# Editing an antibody Fv against a DUF1922 protein

The antibody in this example covers a two-part surface on a DUF1922 domain-containing protein from Thermoprotei. One part is a patch of strands offering a tyrosine and accessible backbone groups. The other is a leucine-bearing helix that leads into a tail rich in arginine and lysine. All structures and outcomes here are computed, so statements about binding describe the quality of a predicted interface and have not been tested by experiment.

Target sequence: MYLIIACPRCGNYSVVRDTAKTHQCPYCGYVMRIEEASIIARAKNGKEARELILKLKTPRELRKRP

Starting heavy and light variable domains: VH: QVQLQESGAGLVKPSETLSLTCGVAGGSLFGYEWSWIRQPPGKGLEWIGEINFGGSTSYNPSLKSRVTISVDTSKSQFSLKLSSVTAADTAVYYCARAGLLGSTDGVIQYWGQGTLVTVSS VL: DIQMTQSPSILSASVGDRVTITCRASQSIGKELAWYQQKPGKAPTLVIYDASTLQSGVPSRFSGTESGTEFTLTISSLQPDDFATYYCQQYSRDTLTFGQGTKLEIK

Predicted structure:
């Protein structure tokens, strides 16, 4: 299972496994404990996690396109 | 509970820039869309645009050339600038929080009280 | 853009009446439609989302249905508190668009 988290320093979204204890933000380099991160969503597999992160980073007019 | 409060000048001269700020209290800033909606007196609702604190902006195509929405994470605020205003931009302006994920994506659950901005000489 | 067309523009009714307000989308939006209630001088409040799901705290006399691109808001037994303007809103794709509103007035 995967977690979608927001970095407590910069707010950018990233994906971690639910077994992770720490994570380095790929945007600002802050090393966080997962317990201090904002958990935005959970995904049951890597495909769902990638779809969620893509949606979070995509403007509305480009999301949900046919 | 999240609370939203609009602030800014209530009177703007034609051709100038309308500028509003929305303060956000009592909730996470992340995982939501933060929106501006307006309503001319006696008329319907018009979505202006939105911003995601960790991502992107989206704008109403009819206003896109004149609109900028921005965030200040350190102050828990987001703002609206609308350039080159005319009398047609006179409206009550609402800030709001919409869902970003799941079945509430795009659903506007929390609205500020609204602030009237009048464009007049 | 997806256009949302509400009907009627004005609806006159009495307390206890069953009323129906209609919203049509210019193209398919699935169930991604919300209904809002707005009283004079106040911000809108969410009534229904996902076409038929009641927001927490909304009385059960409110209901929503969908068929193709036609969506309805029904109030089964109108109460004094229900006189307001109602807006539909699509959130399916592109941008967010509102219907032009339906004013529900006392007869």
């Amino acid at each position: 299972m995967y977690l979608i988290i927001a970095c407590p320093r910069c707010g950018n979204y990233s994906v971690v496994r639910d077994t992770a204890k720490t994570h380095q933000c790929p945007y600002c380099g802050y090393v966080m404990r997962i317990e201090e991160a904002s958990i935005i969503a959970r995904a049951k597999n890597g495909k769902e996690a990638r779809e969620l992160i893509l949606k979070l980073k995509t403007p509305r007019e480009l999301r949900k396109r046919p | 509970q999240v609370q939203l409060q609009e602030s800014g000048a209530g009177l703007v001269k034609p051709s100038e820039t309308l500028s509003l700020t929305c303060g956000v209290a009592g909730g996470s800033l992340f995982g939501y869309e933060w929106s501006w909606i307006r309503q001319p007196p006696g008329k319907g609702l018009e979505w202006i645009g939105e911003i995601n604190f960790g991502g992107s902006t989206s704008y109403n195509p009819s206003l896109k050339s004149r609109v900028t929405i921005s965030v200040d994470t350190s102050k828990s605020q987001f703002s609206l600038k609308l350039s080159s205003v005319t009398a047609a931009d006179t409206a009550v302006y609402y800030c709001a929080r919409a869902g970003l994920l799941g079945s509430t994506d795009g659903v506007i659950q929390y609205w500020g009280q609204g602030t009237l901005v009048t464009v007049s000489s | 853009d997806i256009q949302m067309t509400q009907s009627p523009s004005i609806l006159s009714a009495s307390v206890g009446d069953r009323v129906t307000i209609t919203c049509r989308a210019s193209q398919s939006i699935g169930k991604e439609l919300a209904w809002y209630q707005q009283k004079p001088g106040k911000a809108p409040t969410l009534v229904i989302y996902d076409a038929s799901t009641l927001q927490s705290g909304v009385p059960s006399r409110f209901s929503g249905t969908e068929s193709g691109t036609e969506f309805t808001l029904t109030i089964s037994s109108l109460q004094p508190d229900d006189f307001a303007t109602y807006y539909c809103q699509q959130y399916s794709r592109d941008t967010l668009t509102f219907g032009q509103g339906t004013k529900l007035e006392i007869k």

Numbering runs sequentially along each chain and follows no antibody scheme. Antibody residues are marked heavy or light, and all others belong to the target. Each mutant is made from and compared with the working design, the best design up to that point.

## Light Asp94Ser

With light Asp94Ser, in CDR-L3, the mutant ranks far better and becomes the working design. The aspartate makes a backbone-to-backbone hydrogen bond with target Glu61. The serine makes one with Arg65 instead and rests against Arg60, Glu61 and Lys64, while light Arg93 gains contact with Pro66. A small, neutral side chain may let the target's tail settle along this loop.

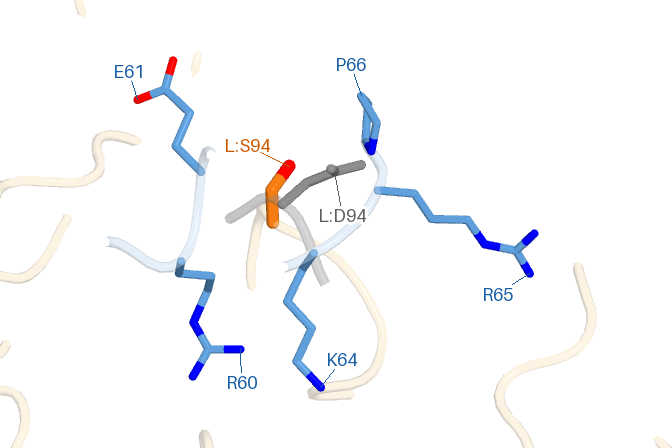
Light Asp94Ser is shown with the old side chain in gray, the new one in orange, and target Arg60, Glu61, Lys64, Arg65 and Pro66 in blue. The close-ups each come from a single predicted structure, whose polar contacts are dashed; the text follows the consensus of the predictions, so the two can differ.

## Light Tyr91Glu

Light Tyr91Glu, in the same loop, is predicted to bind worse, so the tyrosine stays. Both side chains only graze target Arg60 and Lys64, and the added acid forms no salt bridge with either. Meanwhile, heavy Asp105 loses its salt bridge to Lys55. The local contacts do not explain this, although the ring may help support the neighbouring loops.

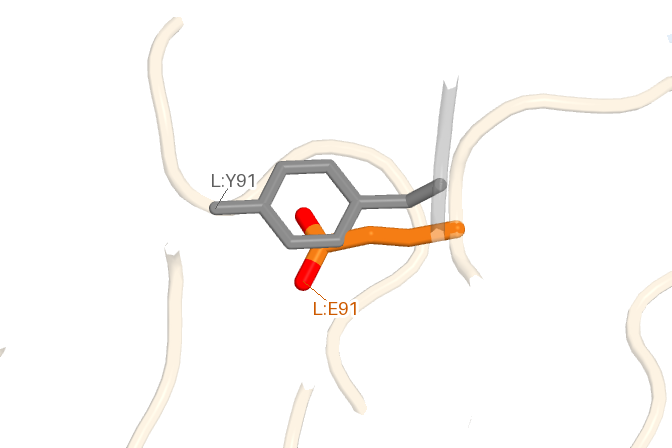
Light Tyr91Glu is shown with no target residue near enough to draw.

## Heavy Ser58Arg

The CDR-H2 edit heavy Ser58Arg ranks far worse and is dropped. Serine hydrogen-bonds to the backbone of target Arg60 and Glu61. The mutant cannot be placed reliably on the target, so its contacts are unknown. A long, positive side chain plausibly fits poorly this close to a mostly basic tail.

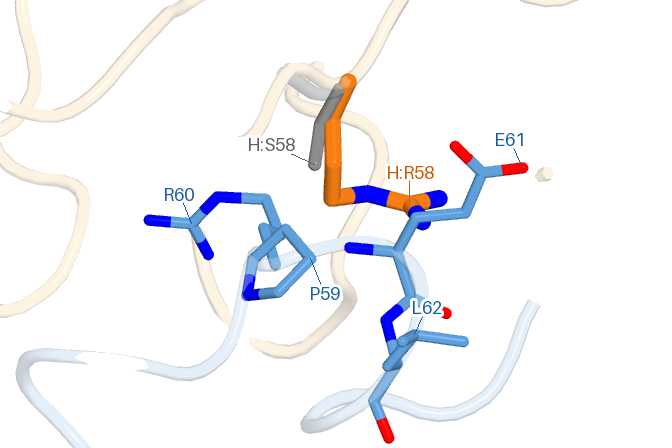
Heavy Ser58Arg is laid onto the working design's pose, beside target Pro59, Arg60, Glu61 and Leu62.

## Heavy Gly54Gln

The modelled interaction gets stronger with heavy Gly54Gln, in CDR-H2, and the edit is carried forward. Glycine has no consistent contact with the target. Glutamine reaches the strand patch, hydrogen-bonding to the backbone of Gly11 and lying against Tyr13, which suggests that both its length and its amide are useful. Light Arg93 also gains a backbone hydrogen bond to Arg60.

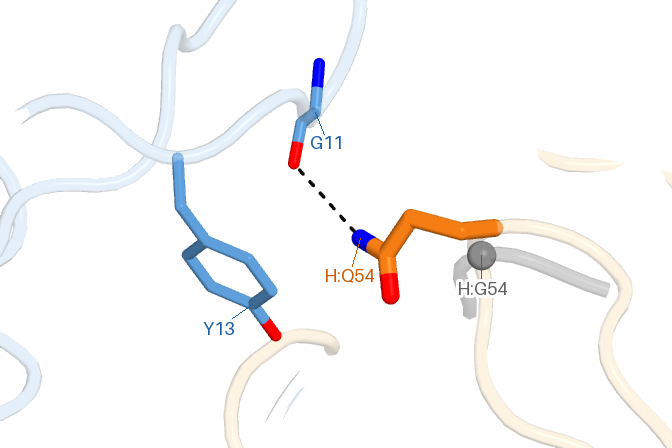
Heavy Gly54Gln appears with target Gly11 and Tyr13.

## Heavy Ser58Phe

Heavy Ser58Phe is expected to give a weaker binder and is not kept. The ring touches target Arg60 and Glu61 but cannot reproduce serine's hydrogen bonds to their backbone. Heavy Glu33 gains a salt bridge to Arg60, while heavy Ser56 loses contact with Pro59 and heavy Lys64 loses a salt bridge to Glu61. Nonpolar contact seems a poor substitute for the hydroxyl.

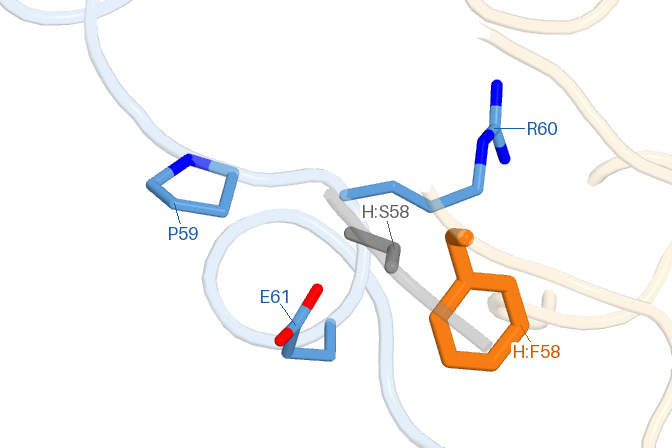
Heavy Ser58Phe is drawn beside target Pro59, Arg60 and Glu61.

## Heavy Phe30Met

In CDR-H1, heavy Phe30Met ranks about the same, leaving the working design unchanged. Phenylalanine lies against target Ala6, Gly11 and Tyr13, and methionine retains Ala6 and Gly11. Elsewhere, heavy Phe53 gains contact with Gly11 and light Arg93 loses its bond to Arg60. One large, nonpolar side chain apparently serves much like the other.

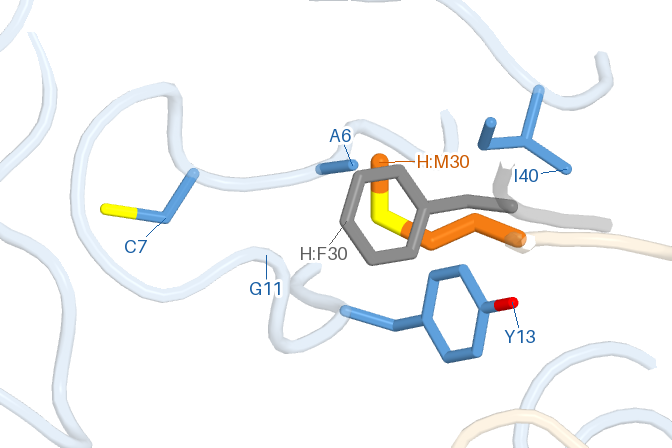
Heavy Phe30Met is shown among target Ala6, Cys7, Gly11, Tyr13 and Ile40.

## Heavy Gln54Leu

The mutant carrying heavy Gln54Leu is less likely to bind, by the model, and glutamine is retained. Leucine leaves target Gly11 and Tyr13 and leans on Lys57. The backbone hydrogen bonds from heavy Gly31 to Tyr13 and from light Arg93 to Arg60 also disappear. Since glutamine outranks both glycine and leucine, its advantage probably involves polarity as well as size.

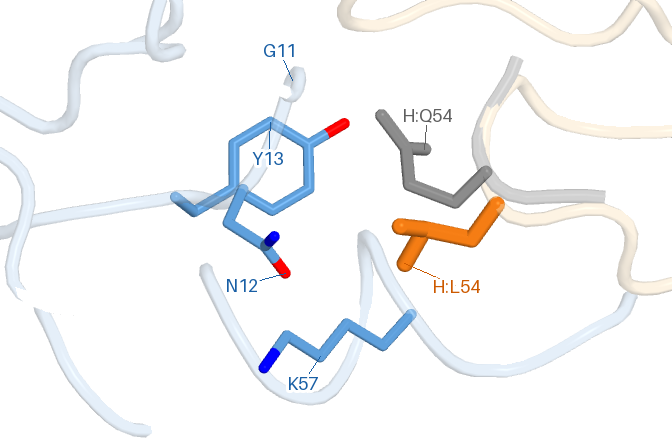
Heavy Gln54Leu appears with target Gly11, Asn12, Tyr13 and Lys57.

## Heavy Phe30Ser

With heavy Phe30Ser, the antibody is predicted to bind far better, and this mutant becomes the working design. Serine gives up the ring's contact with target Ala6, stays against Tyr13 and hydrogen-bonds to the backbone of Gly11. In CDR-H2, heavy Phe53 now meets Gly11 and Asn12, and heavy Asn52 bonds to the backbone of Lys57.

Methionine makes little difference at this position, so simply removing the ring seems insufficient. A short, polar side chain may satisfy the target's backbone while leaving room for the adjacent loop.

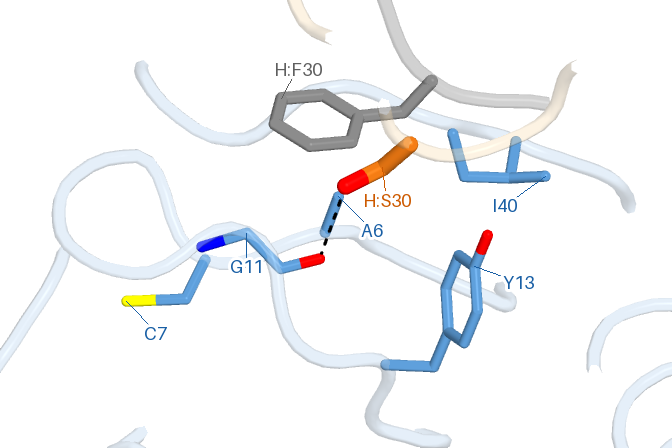
Heavy Phe30Ser is drawn with target Ala6, Cys7, Gly11, Tyr13 and Ile40.

## Heavy Asp105Glu

The modelled interaction is essentially unchanged by heavy Asp105Glu, in CDR-H3, so aspartate stays. Aspartate forms salt bridges with target Lys55, Arg60, Arg63 and Lys64. Glutamate keeps all but the one to Arg60, which gains a hydrogen bond from the backbone of light Tyr91. This cluster of flexible, positive side chains seems to accept an acid of either length.

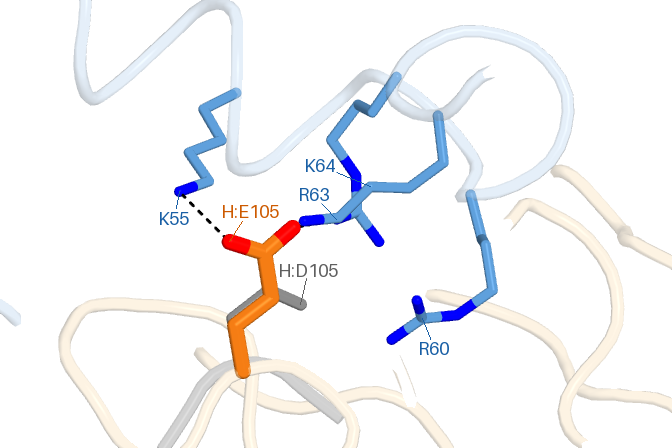
Heavy Asp105Glu is shown among target Lys55, Arg60, Arg63 and Lys64.

## Heavy Ser58Tyr

Heavy Ser58Tyr ranks worse and is set aside. Tyrosine touches target Glu61 but lacks serine's bonds to the backbone of Arg60 and Glu61. The salt bridges from heavy Glu50 to Arg60 and from heavy Asp105 to Lys55 are lost too. Tyrosine has a hydroxyl, but the ring presumably holds it too far out to do the same job.

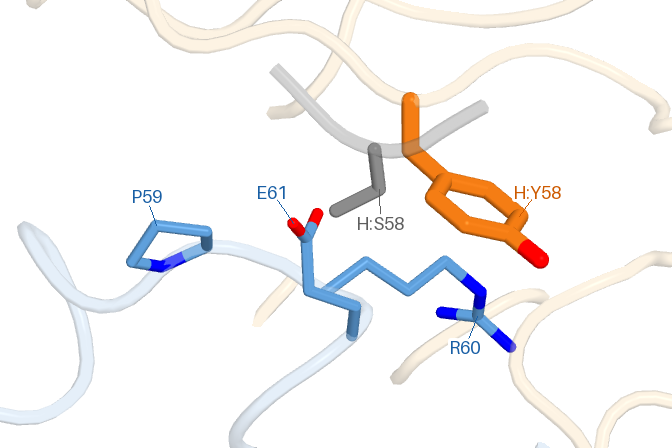
Heavy Ser58Tyr appears beside target Pro59, Arg60 and Glu61.

## Heavy Ser58Thr

The heavy Ser58Thr mutant is predicted to bind about equally well, and the working design keeps serine. Threonine preserves the hydrogen bonds to the backbone of target Arg60 and Glu61 and adds some packing against Arg60. Set beside arginine, phenylalanine and tyrosine, it suggests that this position needs a hydroxyl close to the main chain.

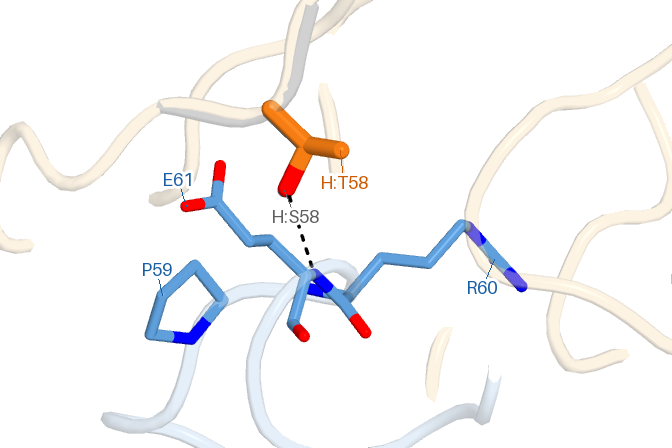
Heavy Ser58Thr is drawn with target Pro59, Arg60 and Glu61.

## Heavy Gly31His

Heavy Gly31His, in CDR-H1, makes the modelled interaction much weaker and is discarded. Glycine hydrogen-bonds through its backbone to target Tyr13. Histidine instead bonds to Glu48 and the backbone of Arg42, and touches Leu52. Heavy Ser30 loses its hold on Gly11 and Tyr13, and heavy Asn52 shifts from Lys57 to Lys55 and Leu56. The new contacts appear to come at the cost of displacing the loop from its site.

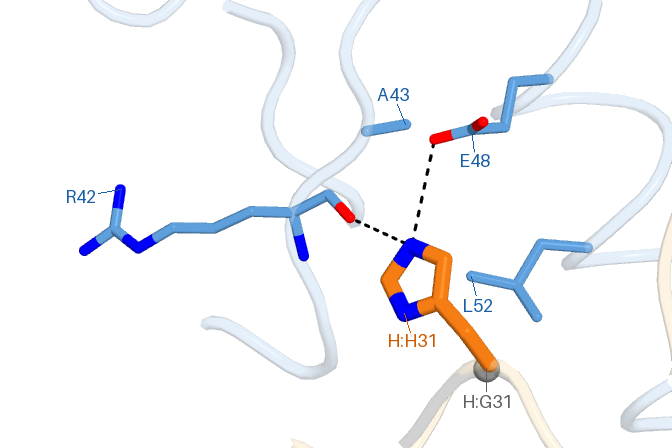
Heavy Gly31His is shown with the old binder laid onto the new pose, near target Arg42, Ala43, Glu48 and Leu52.

## Light Ser94Glu

A weaker binder is expected from light Ser94Glu, so serine remains in CDR-L3. Glutamate keeps the backbone bond to target Arg65 and the contacts with Arg60 and Lys64, and also lies against Glu61, Arg65 and Pro66. Broader contact therefore does not guarantee a higher rank. Both acids tried here rank below serine, perhaps because of their bulk or their charge near Glu61.

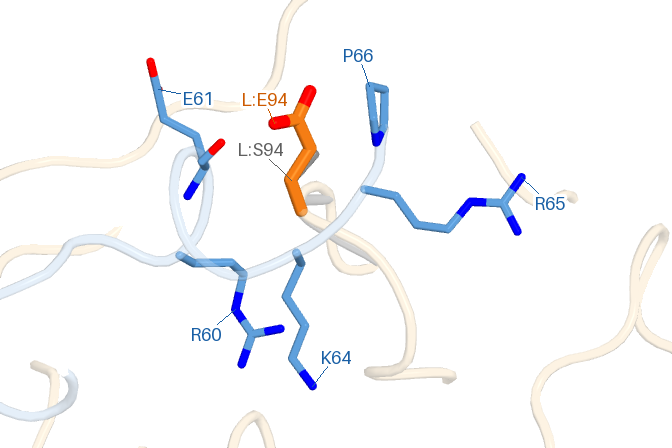
Light Ser94Glu appears with target Arg60, Glu61, Lys64, Arg65 and Pro66.

## Heavy Gly31Arg

The heavy Gly31Arg mutant ranks far worse, and glycine stays. Arginine trades the backbone bond to target Tyr13 for a salt bridge with Glu48 and a bond to the backbone of Arg42. Heavy Ser30 moves from Gly11 and Tyr13 to Ile40. The resemblance to the histidine mutant suggests that the favored loop arrangement cannot accommodate a large side chain here.

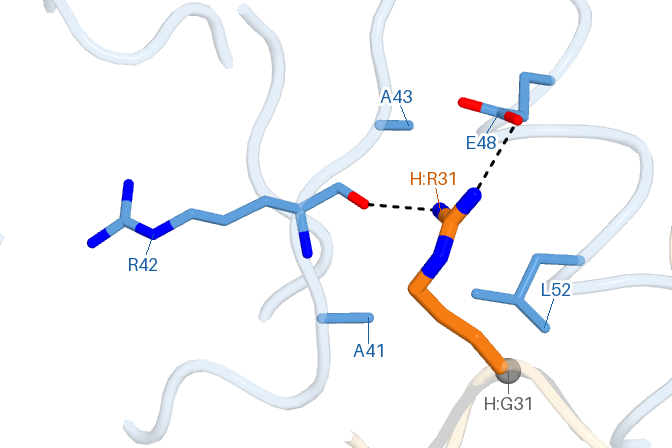
Heavy Gly31Arg is shown with the old binder laid onto the new pose, near target Ala41, Arg42, Ala43, Glu48 and Leu52.

## Heavy Phe53Lys

By the model, the CDR-H2 edit heavy Phe53Lys makes binding less likely, and it is not carried forward. Phenylalanine covers target Gly11 and Asn12. Lysine touches Tyr13 and hydrogen-bonds to the backbone of Gly11, while heavy Ser30 loses its own bond there. The new donor may merely displace an existing one, at the price of the ring's packing.

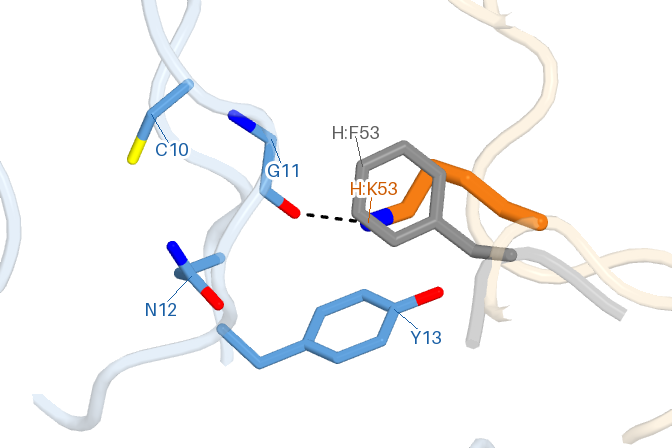
Heavy Phe53Lys is drawn beside target Cys10, Gly11, Asn12 and Tyr13.

## Heavy Leu101Lys

With heavy Leu101Lys, in CDR-H3, the mutant is predicted to bind far worse, so leucine is kept. Leucine sits against target Lys55 and Leu56 on the helix. Lysine turns to Ile40, touching it and bonding to its backbone, and heavy Asp105 loses its salt bridge to Lys55. A positive charge is probably ill suited to a nonpolar patch bordered by basic residues.

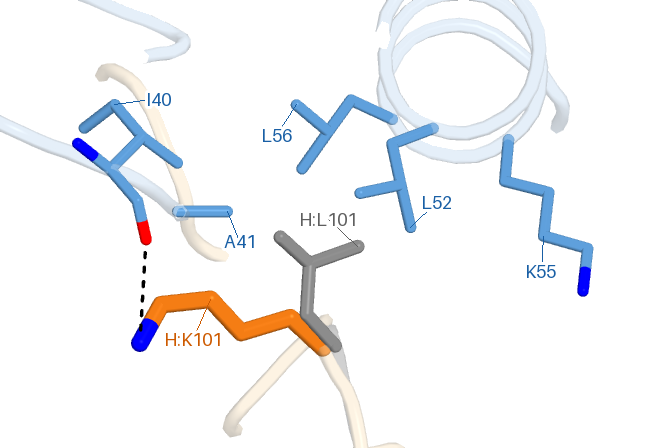
Heavy Leu101Lys appears among target Ile40, Ala41, Leu52, Lys55 and Leu56.

## Heavy Leu100Ile

Heavy Leu100Ile, also in CDR-H3, ranks about level with the working design and is not adopted. Isoleucine keeps leucine's contact with target Leu56 and also reaches Lys55, while heavy Ser58 loses its packing against Glu61. The helix seems to tolerate either branching pattern in a nonpolar side chain of this size.

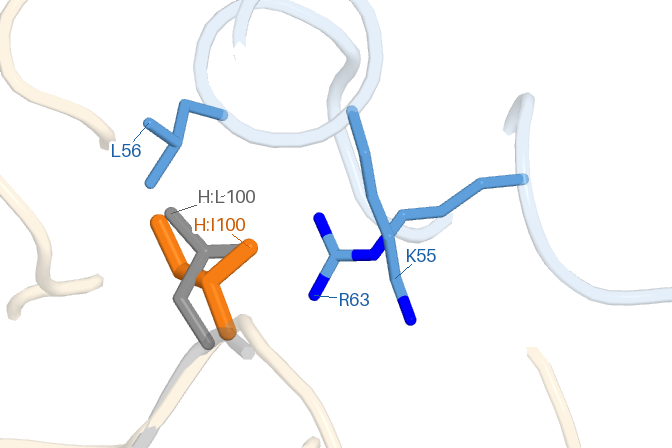
Heavy Leu100Ile is shown with target Lys55, Leu56 and Arg63.

## Light Asp94Ser, heavy Gly54Gln and heavy Phe30Ser together

The best design overall carries light Asp94Ser, heavy Gly54Gln and heavy Phe30Ser. It ranks far better than the start, and its interface is predicted with confidence.

Final sequences: VH: QVQLQESGAGLVKPSETLSLTCGVAGGSLSGYEWSWIRQPPGKGLEWIGEINFQGSTSYNPSLKSRVTISVDTSKSQFSLKLSSVTAADTAVYYCARAGLLGSTDGVIQYWGQGTLVTVSS VL: DIQMTQSPSILSASVGDRVTITCRASQSIGKELAWYQQKPGKAPTLVIYDASTLQSGVPSRFSGTESGTEFTLTISSLQPDDFATYYCQQYSRSTLTFGQGTKLEIK

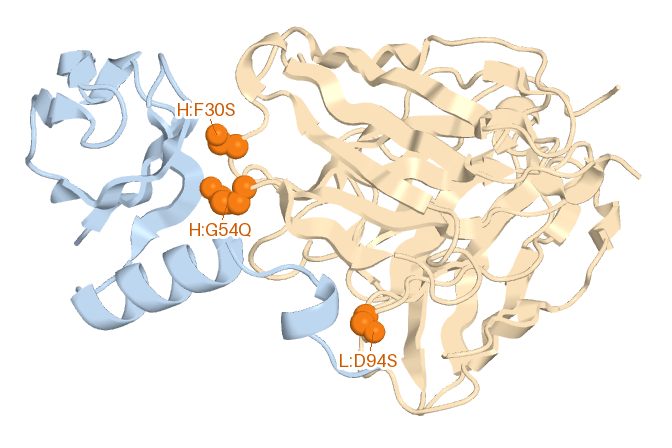
The whole final complex has the target in pale blue, the binder in pale orange and the side chains that differ from the start as orange spheres.

## What this target wants from a binder

At the strand patch around target Gly11 and Tyr13, the predictions favor a compact CDR-H1, with a small hydrogen-bonding residue at heavy 30 and glycine at heavy 31. Beside them, phenylalanine is preferred to lysine at heavy 53, and glutamine to glycine or leucine at heavy 54. That glutamine rests against Lys57 in the final model, so its earlier bond to Gly11 should not be treated as a fixed requirement.

Along the helix, the predictions favor branched, nonpolar side chains at heavy 100 and 101 against Leu56. The surrounding positive charges pair with heavy Glu33, heavy Glu50, light Glu32 and an acid of either length at heavy 105, although only the last of these is varied here. The tail is best met by small hydroxyl-bearing residues: serine or threonine at heavy 58 and serine at light 94.

The predictions disfavor bulk at heavy 31 and 58, lysine at heavy 53 and 101, and acids at light 91 and 94, despite the target's positive surface. Across these mutants, they tend to favor preserving close backbone hydrogen bonds and nonpolar packing over new contacts that displace them.